Side-chain swaps in a minibinder against an anti-sigma factor antagonist

The target was an anti-sigma factor antagonist from Actinomycetes.

Target sequence: MSTTAGFAATAFPSQPWESHTARFTAHRGATAAVVSASGELDASNANQLADYVVRCAASTKSLVVDLSGVEFFGTAGFSALHTINVRCAGADVRWAVVPSHAVSRLLRICDPDKTLPIAESVTEGLADNEEPRRLLQLIAQSR

Starting binder sequence: DEEIKKSILRDLKNEGVEKFIKSMKNKIKFLRKEYSSEKAKEKLEKFYKSAKRIKKLFKKALKEN

Predicted complex (target, then binder):
């Protein structure tokens, strides 16, 4: 009987989230979760993206949000990324976002200080997340 | 940037500026109440600054309507 594992699997989305303009999917790996989105991210679906991502993050310490399939990315999508950033920090989940061209253009203007964690690919994002404790440990020792 | 202006104007057309800004402010207020760790506070401060930047971009895009 796998009550705890079944509950975690129920919390992790087993089906895509879909609308006329966007589709979200998720995959849970051994050490991380990956959420992929395609289509258009705007005010009609940005909150749903943030919620979908946070649900995926609830059972993991590492998360990559792959937006490489996103063809339109508005300020509502940007707000969703910041919401994810706050929630992951609060839950001690390491994360990164893989941008599309549309996402990159908006981030260049709206996030000029590069406060959101960008990775160039899902593989890079997963690798970046795997080593963050060593960096934090080194920073703590130097103080 | 012309791409950013087009994106902002599309958002305005779809949702109205006041509703969008109010929604963002409410999200920030909610997150402030839910998270007290220093890591979360740092990210929330950055979110707040970004929201202010976007508000200025909206105001510029709407000037002289």
């Amino acid at each position: 009987m796998s009550t705890t594992a079944g509950f975690a699997a129920t919390a992790f989305p087993s089906q895509p989230w879909e609308s006329h303009t966007a589709r979200f999917t998720a995959h849970r790996g051994a050490t991380a979760a990956v959420v992929s989105a395609s289509g258009e991210l705007d005010a009609s679906n940005a909150n749903q993206l943030a919620d979908y991502v946070v649900r995926c993050a609830a059972s993991t310490k590492s998360l990559v949000v792959d937006l490489s399939g996103v063809e339109f990315f508005g300020t509502a999508g940007f707000s969703a990324l910041h919401t994810i950033n706050v929630r992951c920090a609060g839950a001690d989940v390491r994360w990164a976002v893989v941008p599309s061209h549309a996402v990159s253009r908006l981030l260049r203007i709206c996030d000029p200080d590069k406060t959101l964690p960008i990775a160039e690919s899902v593989t890079e994002g997963l690798a970046d997340n795997e080593e963050p404790r060593r960096l934090l440990q080194l920073i703590a020792q130097s103080r | 940037d012309e791409e950013i202006k087009k994106s902002i104007l599309r958002d305005l057309k779809n949702e109205g500026v006041e509703k969008f800004i109010k929604s963002m402010k409410n999200k920030i207020k909610f997150l402030r109440k839910e998270y007290s760790s220093e890591k979360a506070k740092e990210k929330l401060e950055k979110f707040y600054k970004s929201a202010k930047r976007i508000k200025k971009l909206f105001k510029k895009a709407l000037k002289e309507n």

All structures and outcomes were computed predictions, not laboratory measurements.

1. Variant R10M, L31I had lower predicted target affinity than the starting design, which remained the running best. In binder helix 1, R10 had rested against target F72, whereas M10 found no steady partner. In helix 2, I31 kept the leucine's contact with target V86 but lost T83. These losses apparently outweighed gains elsewhere, including a salt bridge from binder R53 to target D113.

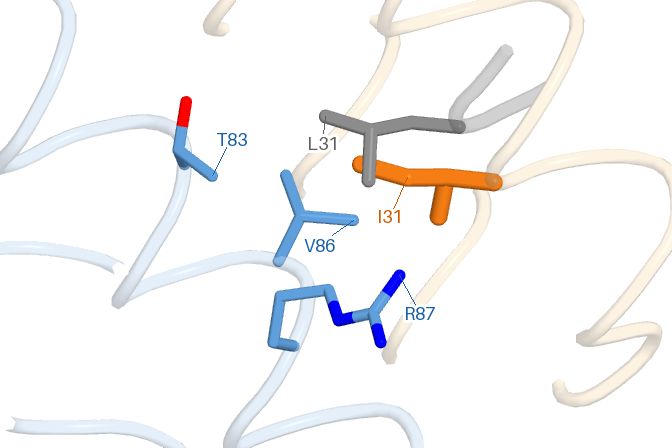
L31I beside target T83, V86 and R87, with the old side chain gray, the new one orange and target residues blue. The close-ups each come from a single predicted structure, whose polar contacts are dashed; the description keeps to bonds found in a majority of the models.

2. The predicted affinity conferred by E3L and E15Q roughly equaled that of the running best, and neither swap was kept. Leucine at position 3 gave up a salt bridge to target R105, while Q15 lay against target A43 as the glutamate had. Neither of these helix 1 charges seemed essential.

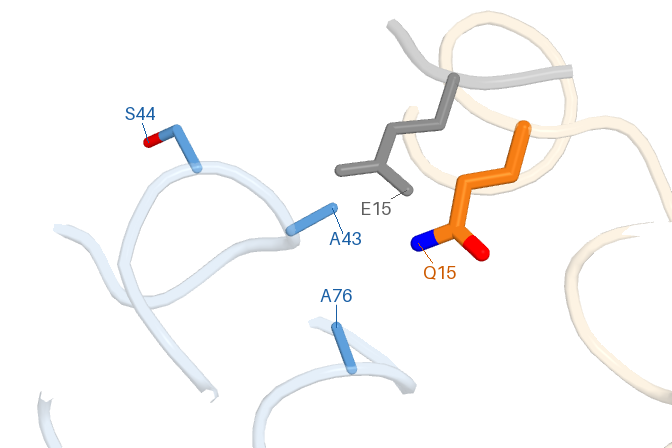
E15Q with target A43, S44 and A76.

3. With S7A, N14I and K27E, the binder was predicted to bind more avidly, and it became the running best. A7 retained contact with target F72. N14 had only grazed target D42, but the more hydrophobic I14 settled against D42 and A43. In helix 2, E27 turned a marginal contact with target T83 into a hydrogen bond. Binder R10 also gained a salt bridge to target D42, and binder D11 a hydrogen bond to the backbone of target A43. No single swap could be credited.

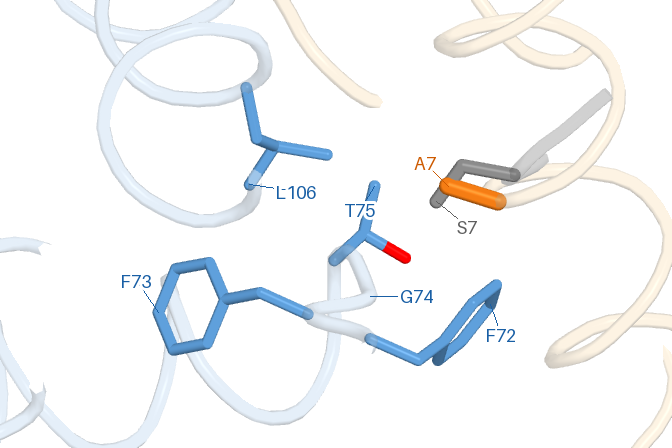
S7A with target F72, F73, G74, T75 and L106.

4. Predicted affinity after E27D, L31I and R53G was sharply reduced, and the swaps were dropped. Previously, E27 had hydrogen-bonded to target T83, L31 had covered target T83, V86 and R87, and R53 in helix 3 had met target C110 and P112. The variant could not be placed reliably on the target, so its contacts were unknown. Aspartate's shorter reach and glycine's tendency to destabilize helices were plausible causes.

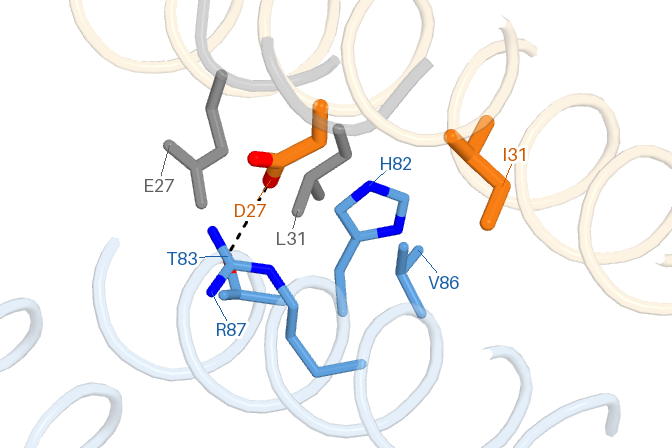
L31I and E27D with target H82, T83, V86 and R87.

5. Variant S37A, K46L had lower predicted affinity than the running best and was set aside. Loop residue S37 had brushed target A89 and G90, whereas A37 made no lasting contact. In helix 3, L46 met target T115 as the lysine had. These small changes did not explain the decline, although serine may have suited the loop's shape better.

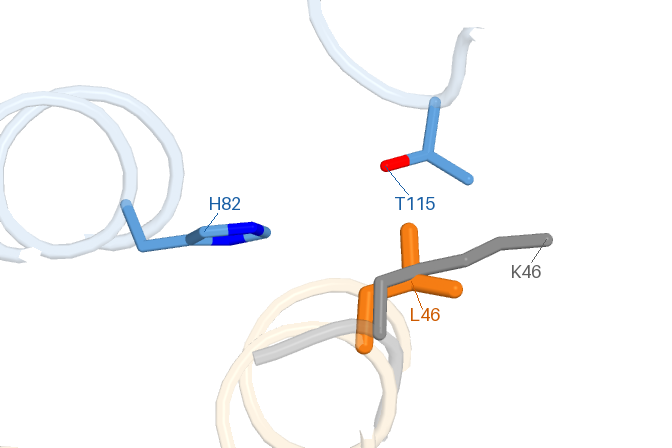
K46L with target H82 and T115.

6. The modelled affinity conferred by E3H and K46L about matched that of the running best, which stayed in place. H3 remained against target R105 without the salt bridge, L46 again met target T115, and binder K39 and K43 picked up target A89. Since K46L was tolerated here, S37A was the likelier cause of the preceding decline, unless E3H had masked a cost.

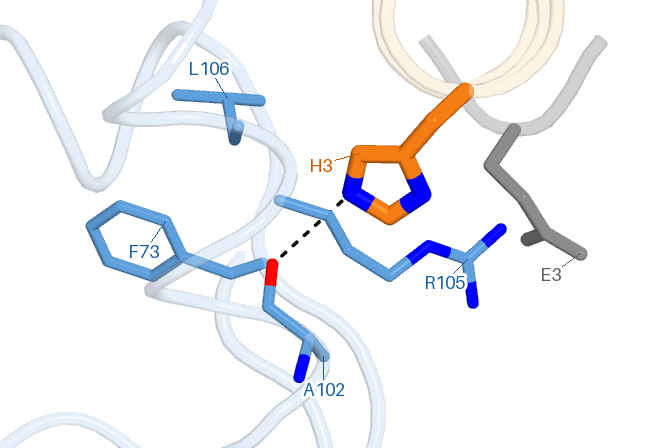
E3H with target F73, A102, R105 and L106.

7. With M24R and L44I, the binder was expected to hold the target more tightly, and both swaps were carried forward. In helix 2, R24 preserved the methionine's contact with target S79 and added a hydrogen bond to it. In helix 3, I44 met target V86 as leucine had. Binder Y35 also reached V86, while binder F20 lost target T75 and A76. A long hydrogen-bond donor plausibly suited the target's serine, though its effect was not isolated.

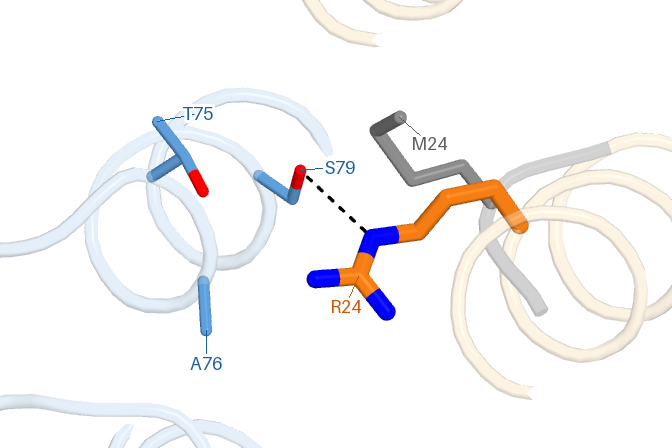
M24R with target T75, A76 and S79.

8. Computed affinity after A7E, I8R and E34A was greatly reduced, and the running best stood. A7 had sat against target F72, which E7 only skimmed, and R8 lost the isoleucine's faint contact with target T75. In helix 2, A34 gave up a salt bridge to target R87, and binder L31 lost R87 too. Either the larger, charged residues in helix 1 or the missing charge pair could have been responsible.

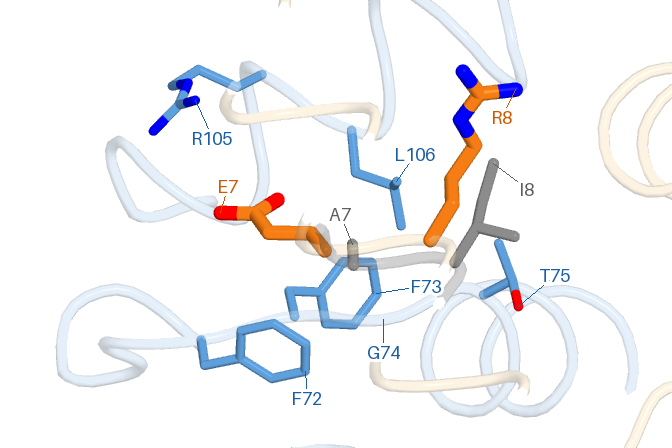
A7E and I8R with target F72, F73, G74, T75, R105 and L106.

9. Variant I4T, R24A had lower modelled affinity than the running best and was discarded. T4 kept the isoleucine's contact with target I109 and added R105, but A24 lost all steady contact with target S79, including the hydrogen bond. Binder R10 also lost its salt bridges to target E40 and D42. The result was consistent with a useful role for R24, although I4T may have contributed.

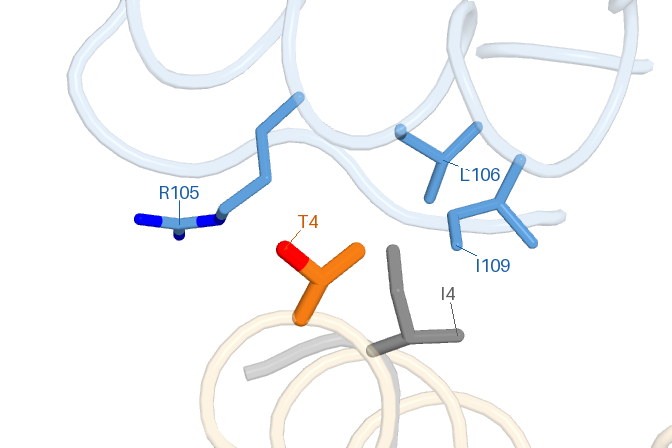
I4T with target R105, L106 and I109.

10. The predicted affinity conferred by A7R and I54R trailed far behind that of the running best, and neither swap was retained. A7 had adjoined target F72, and I54 in helix 3 had nestled against target T75 and F78. No dependable arrangement of the new complex emerged. Long, charged arginines probably fitted poorly where smaller nonpolar side chains had lain close to the target.

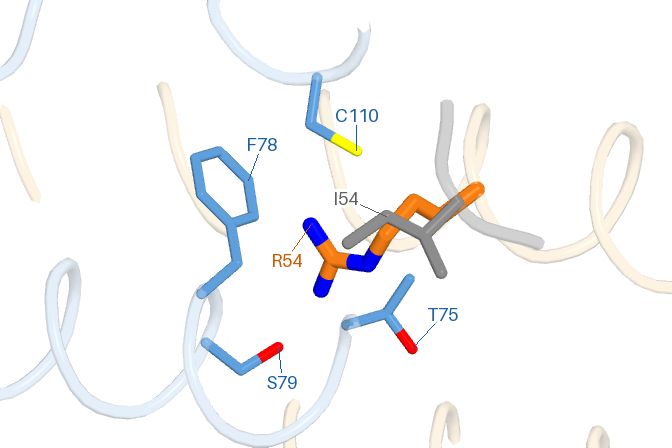
I54R with target T75, F78, S79 and C110, the variant overlaid on the earlier design's pose.

11. With F20L, R24N and F47R, the binder was predicted to bind far less avidly, and the variant was dropped. Position 20 made only glancing contact before and after, while the shorter N24 lost the hydrogen bond to target S79. In helix 3, F47 had spanned target S79, H82 and T83, and R47 kept only S79 and H82. A charged group may have been a poor substitute for the aromatic ring, compounding the loss at position 24.

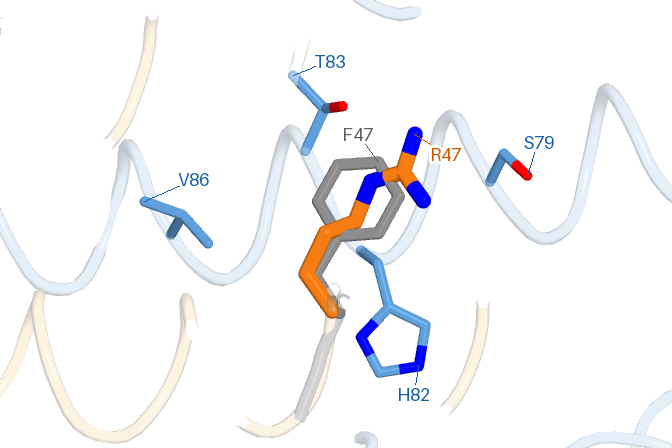
F47R with target S79, H82, T83 and V86.

12. Expected affinity after R10D and R24P was reduced, leaving the running best unchanged. R10 had leaned on target F72 and formed salt bridges with target E40 and D42, whereas D10 merely grazed target R105. P24 lost the hydrogen bond to target S79. The acidic target loop probably repelled aspartate, and proline may have strained helix 2.

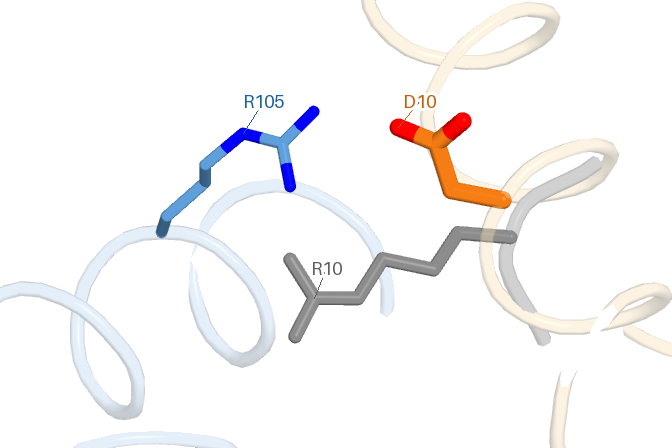
R10D with target R105, the old binder overlaid on the new pose.

13. Variant I44L, I54L, F58I was similar to the running best in predicted affinity and was not adopted. L44 still met target V86, L54 kept target T75 but lost F78, and I58 lost the phenylalanine's contact with T75. Binder R24 gained a hydrogen bond to the backbone of target T75, perhaps in compensation. Helix 3 appeared to tolerate these exchanges among hydrophobic residues.

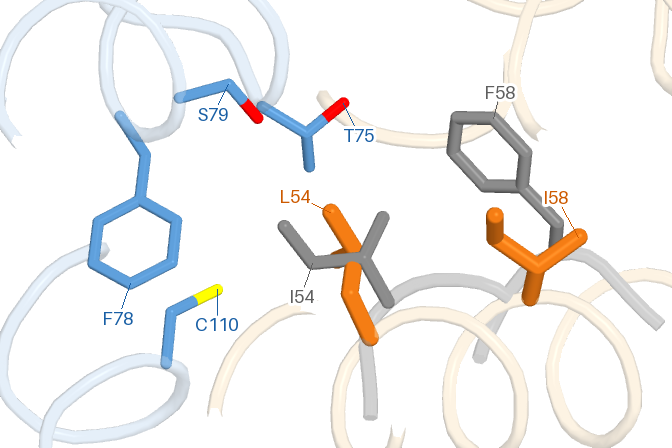
I54L and F58I with target T75, F78, S79 and C110.

14. The computed affinity conferred by K46Q and I54L exceeded that of the running best, and both swaps were carried forward. Q46 maintained contact with target T115 without the lysine's charge, and L54 again kept target T75 while losing F78. The new contacts lay elsewhere: binder A7 met target G74, binder D11 rested against target A43, and binder R24 hydrogen-bonded to target T75. Others disappeared, suggesting a subtle shift in fit that could not be assigned to either swap alone.

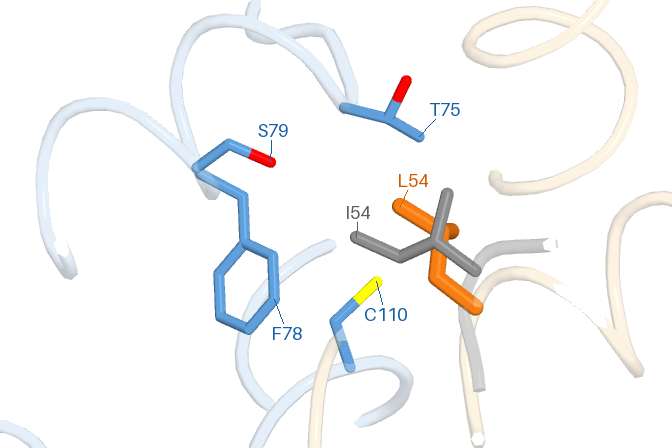
I54L with target T75, F78, S79 and C110.

15. With R10F, F47N and L54Q, the binder was expected to bind much more weakly, and the swaps were discarded. F10 made no steady contact, forfeiting the arginine's salt bridges to target E40 and D42. N47 retained target H82 but not S79, and Q54 moved from target T75 to F78. Binder D11 also lost its hold on target A43. Both the lost charge pairing and the more polar face of helix 3 were plausible causes.

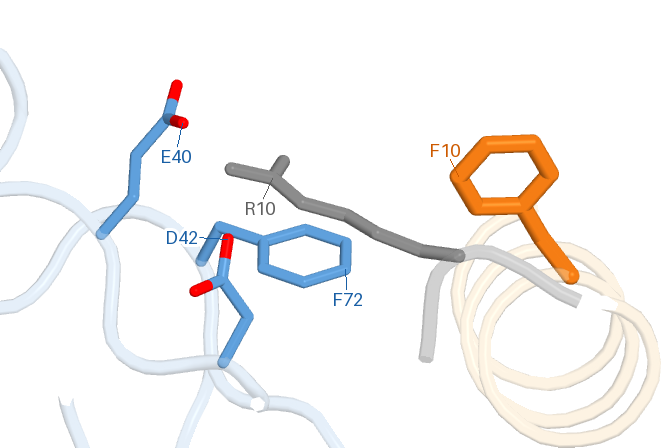
R10F with target E40, D42 and F72.

16. Modelled affinity after K6R and E15I was reduced, and the running best stood. In helix 1, R6 made fuller contact with target F72 than lysine had, and I15 stayed against target A43. Binder F20 and F47 gained contacts, but binder R24 lost its hydrogen bond to target T75. That loss may have mattered, since contacts at the swapped positions did not explain the outcome.

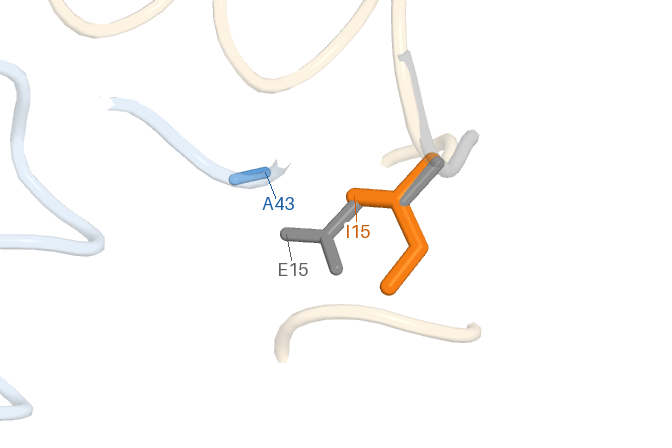
E15I with target A43.

17. Variant K6R, F47Y had about the same predicted affinity as the running best and was not kept. R6 found no steady partner this time, and Y47 lay against target S79 and H82 as phenylalanine had, suggesting that either aromatic ring would serve. The tolerance of K6R here pointed tentatively to E15I as the liability in the preceding variant.

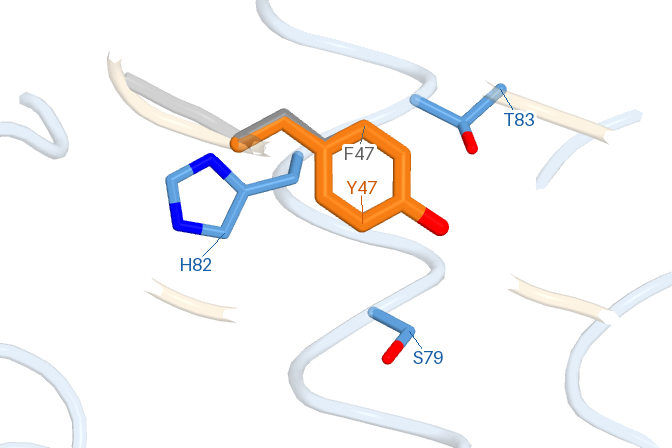
F47Y with target S79, H82 and T83.

18. The predicted affinity conferred by E3S, E27D and L31V fell far below that of the running best, and the variant was dropped. S3 lost the salt bridge to target R105, D27 lost the hydrogen bond to target T83, and V31 kept target V86 but not R87. Binder R24 also lost its hydrogen bond to target T75. Because earlier replacements of E3 had been tolerated, the shortened side chains in helix 2 were the likelier cause.

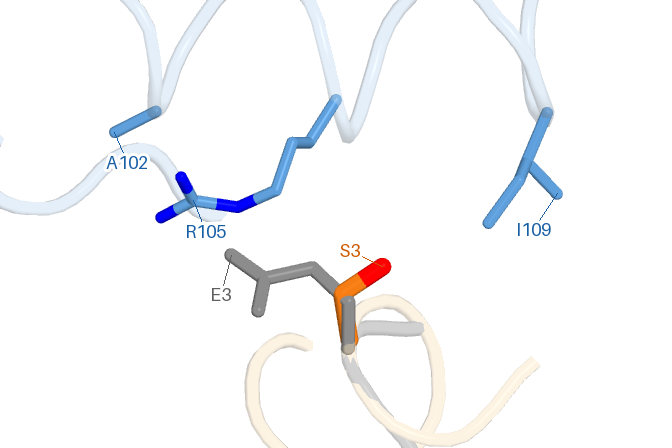
E3S with target A102, R105 and I109.

The overall best was variant 14, which carried S7A, N14I, M24R, K27E, L44I, K46Q and I54L. Its interface was modelled with confidence, and its predicted affinity was far above that of the starting design.

Final binder sequence: DEEIKKAILRDLKIEGVEKFIKSRKNEIKFLRKEYSSEKAKEKIEQFYKSAKRLKKLFKKALKEN

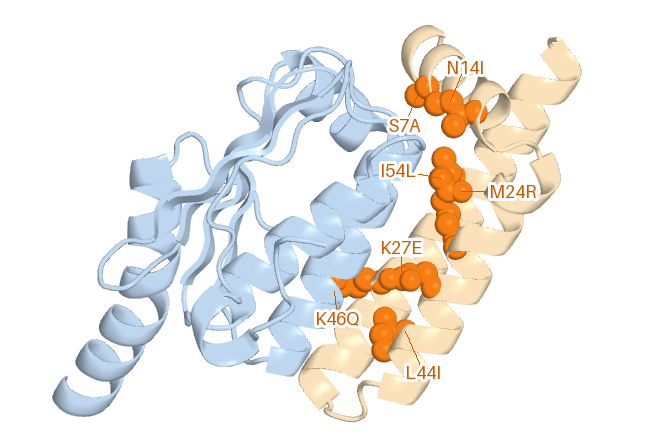
The final complex, with the target pale blue, the binder pale orange and side chains that differ from the start as orange spheres.

The predictions favored an interface spread across all three binder helices, although the combined swaps left each positional preference an inference. In helix 1, they favored a small residue at position 7 near target G74, arginine at 10 against target E40 and D42, and isoleucine at 14 over target D42, A43 and S44. Binder D11 hydrogen-bonded to the target backbone at A43, T75 and A76 but was never varied. Helix 2 did best with long polar side chains: arginine at 24 for target T75 and S79, glutamate at 27 for target T83, and glutamate at 34 for target R87. Leucine at 31 covered target V86 and R87. Helix 3 did best with an aromatic ring at 47 against target S79 and H82, and with leucine or isoleucine at 44 and 54, against target V86 and T75 respectively. Positions 3 and 46 appeared more permissive.

The predictions disfavored variants with large charged residues at binder position 7, loss of the positive charge at 10, isoleucine at 15, short side chains at 24 or 27, β-branched residues at 31, alanine at 34 or 37, or nonaromatic polar residues at 47 or 54.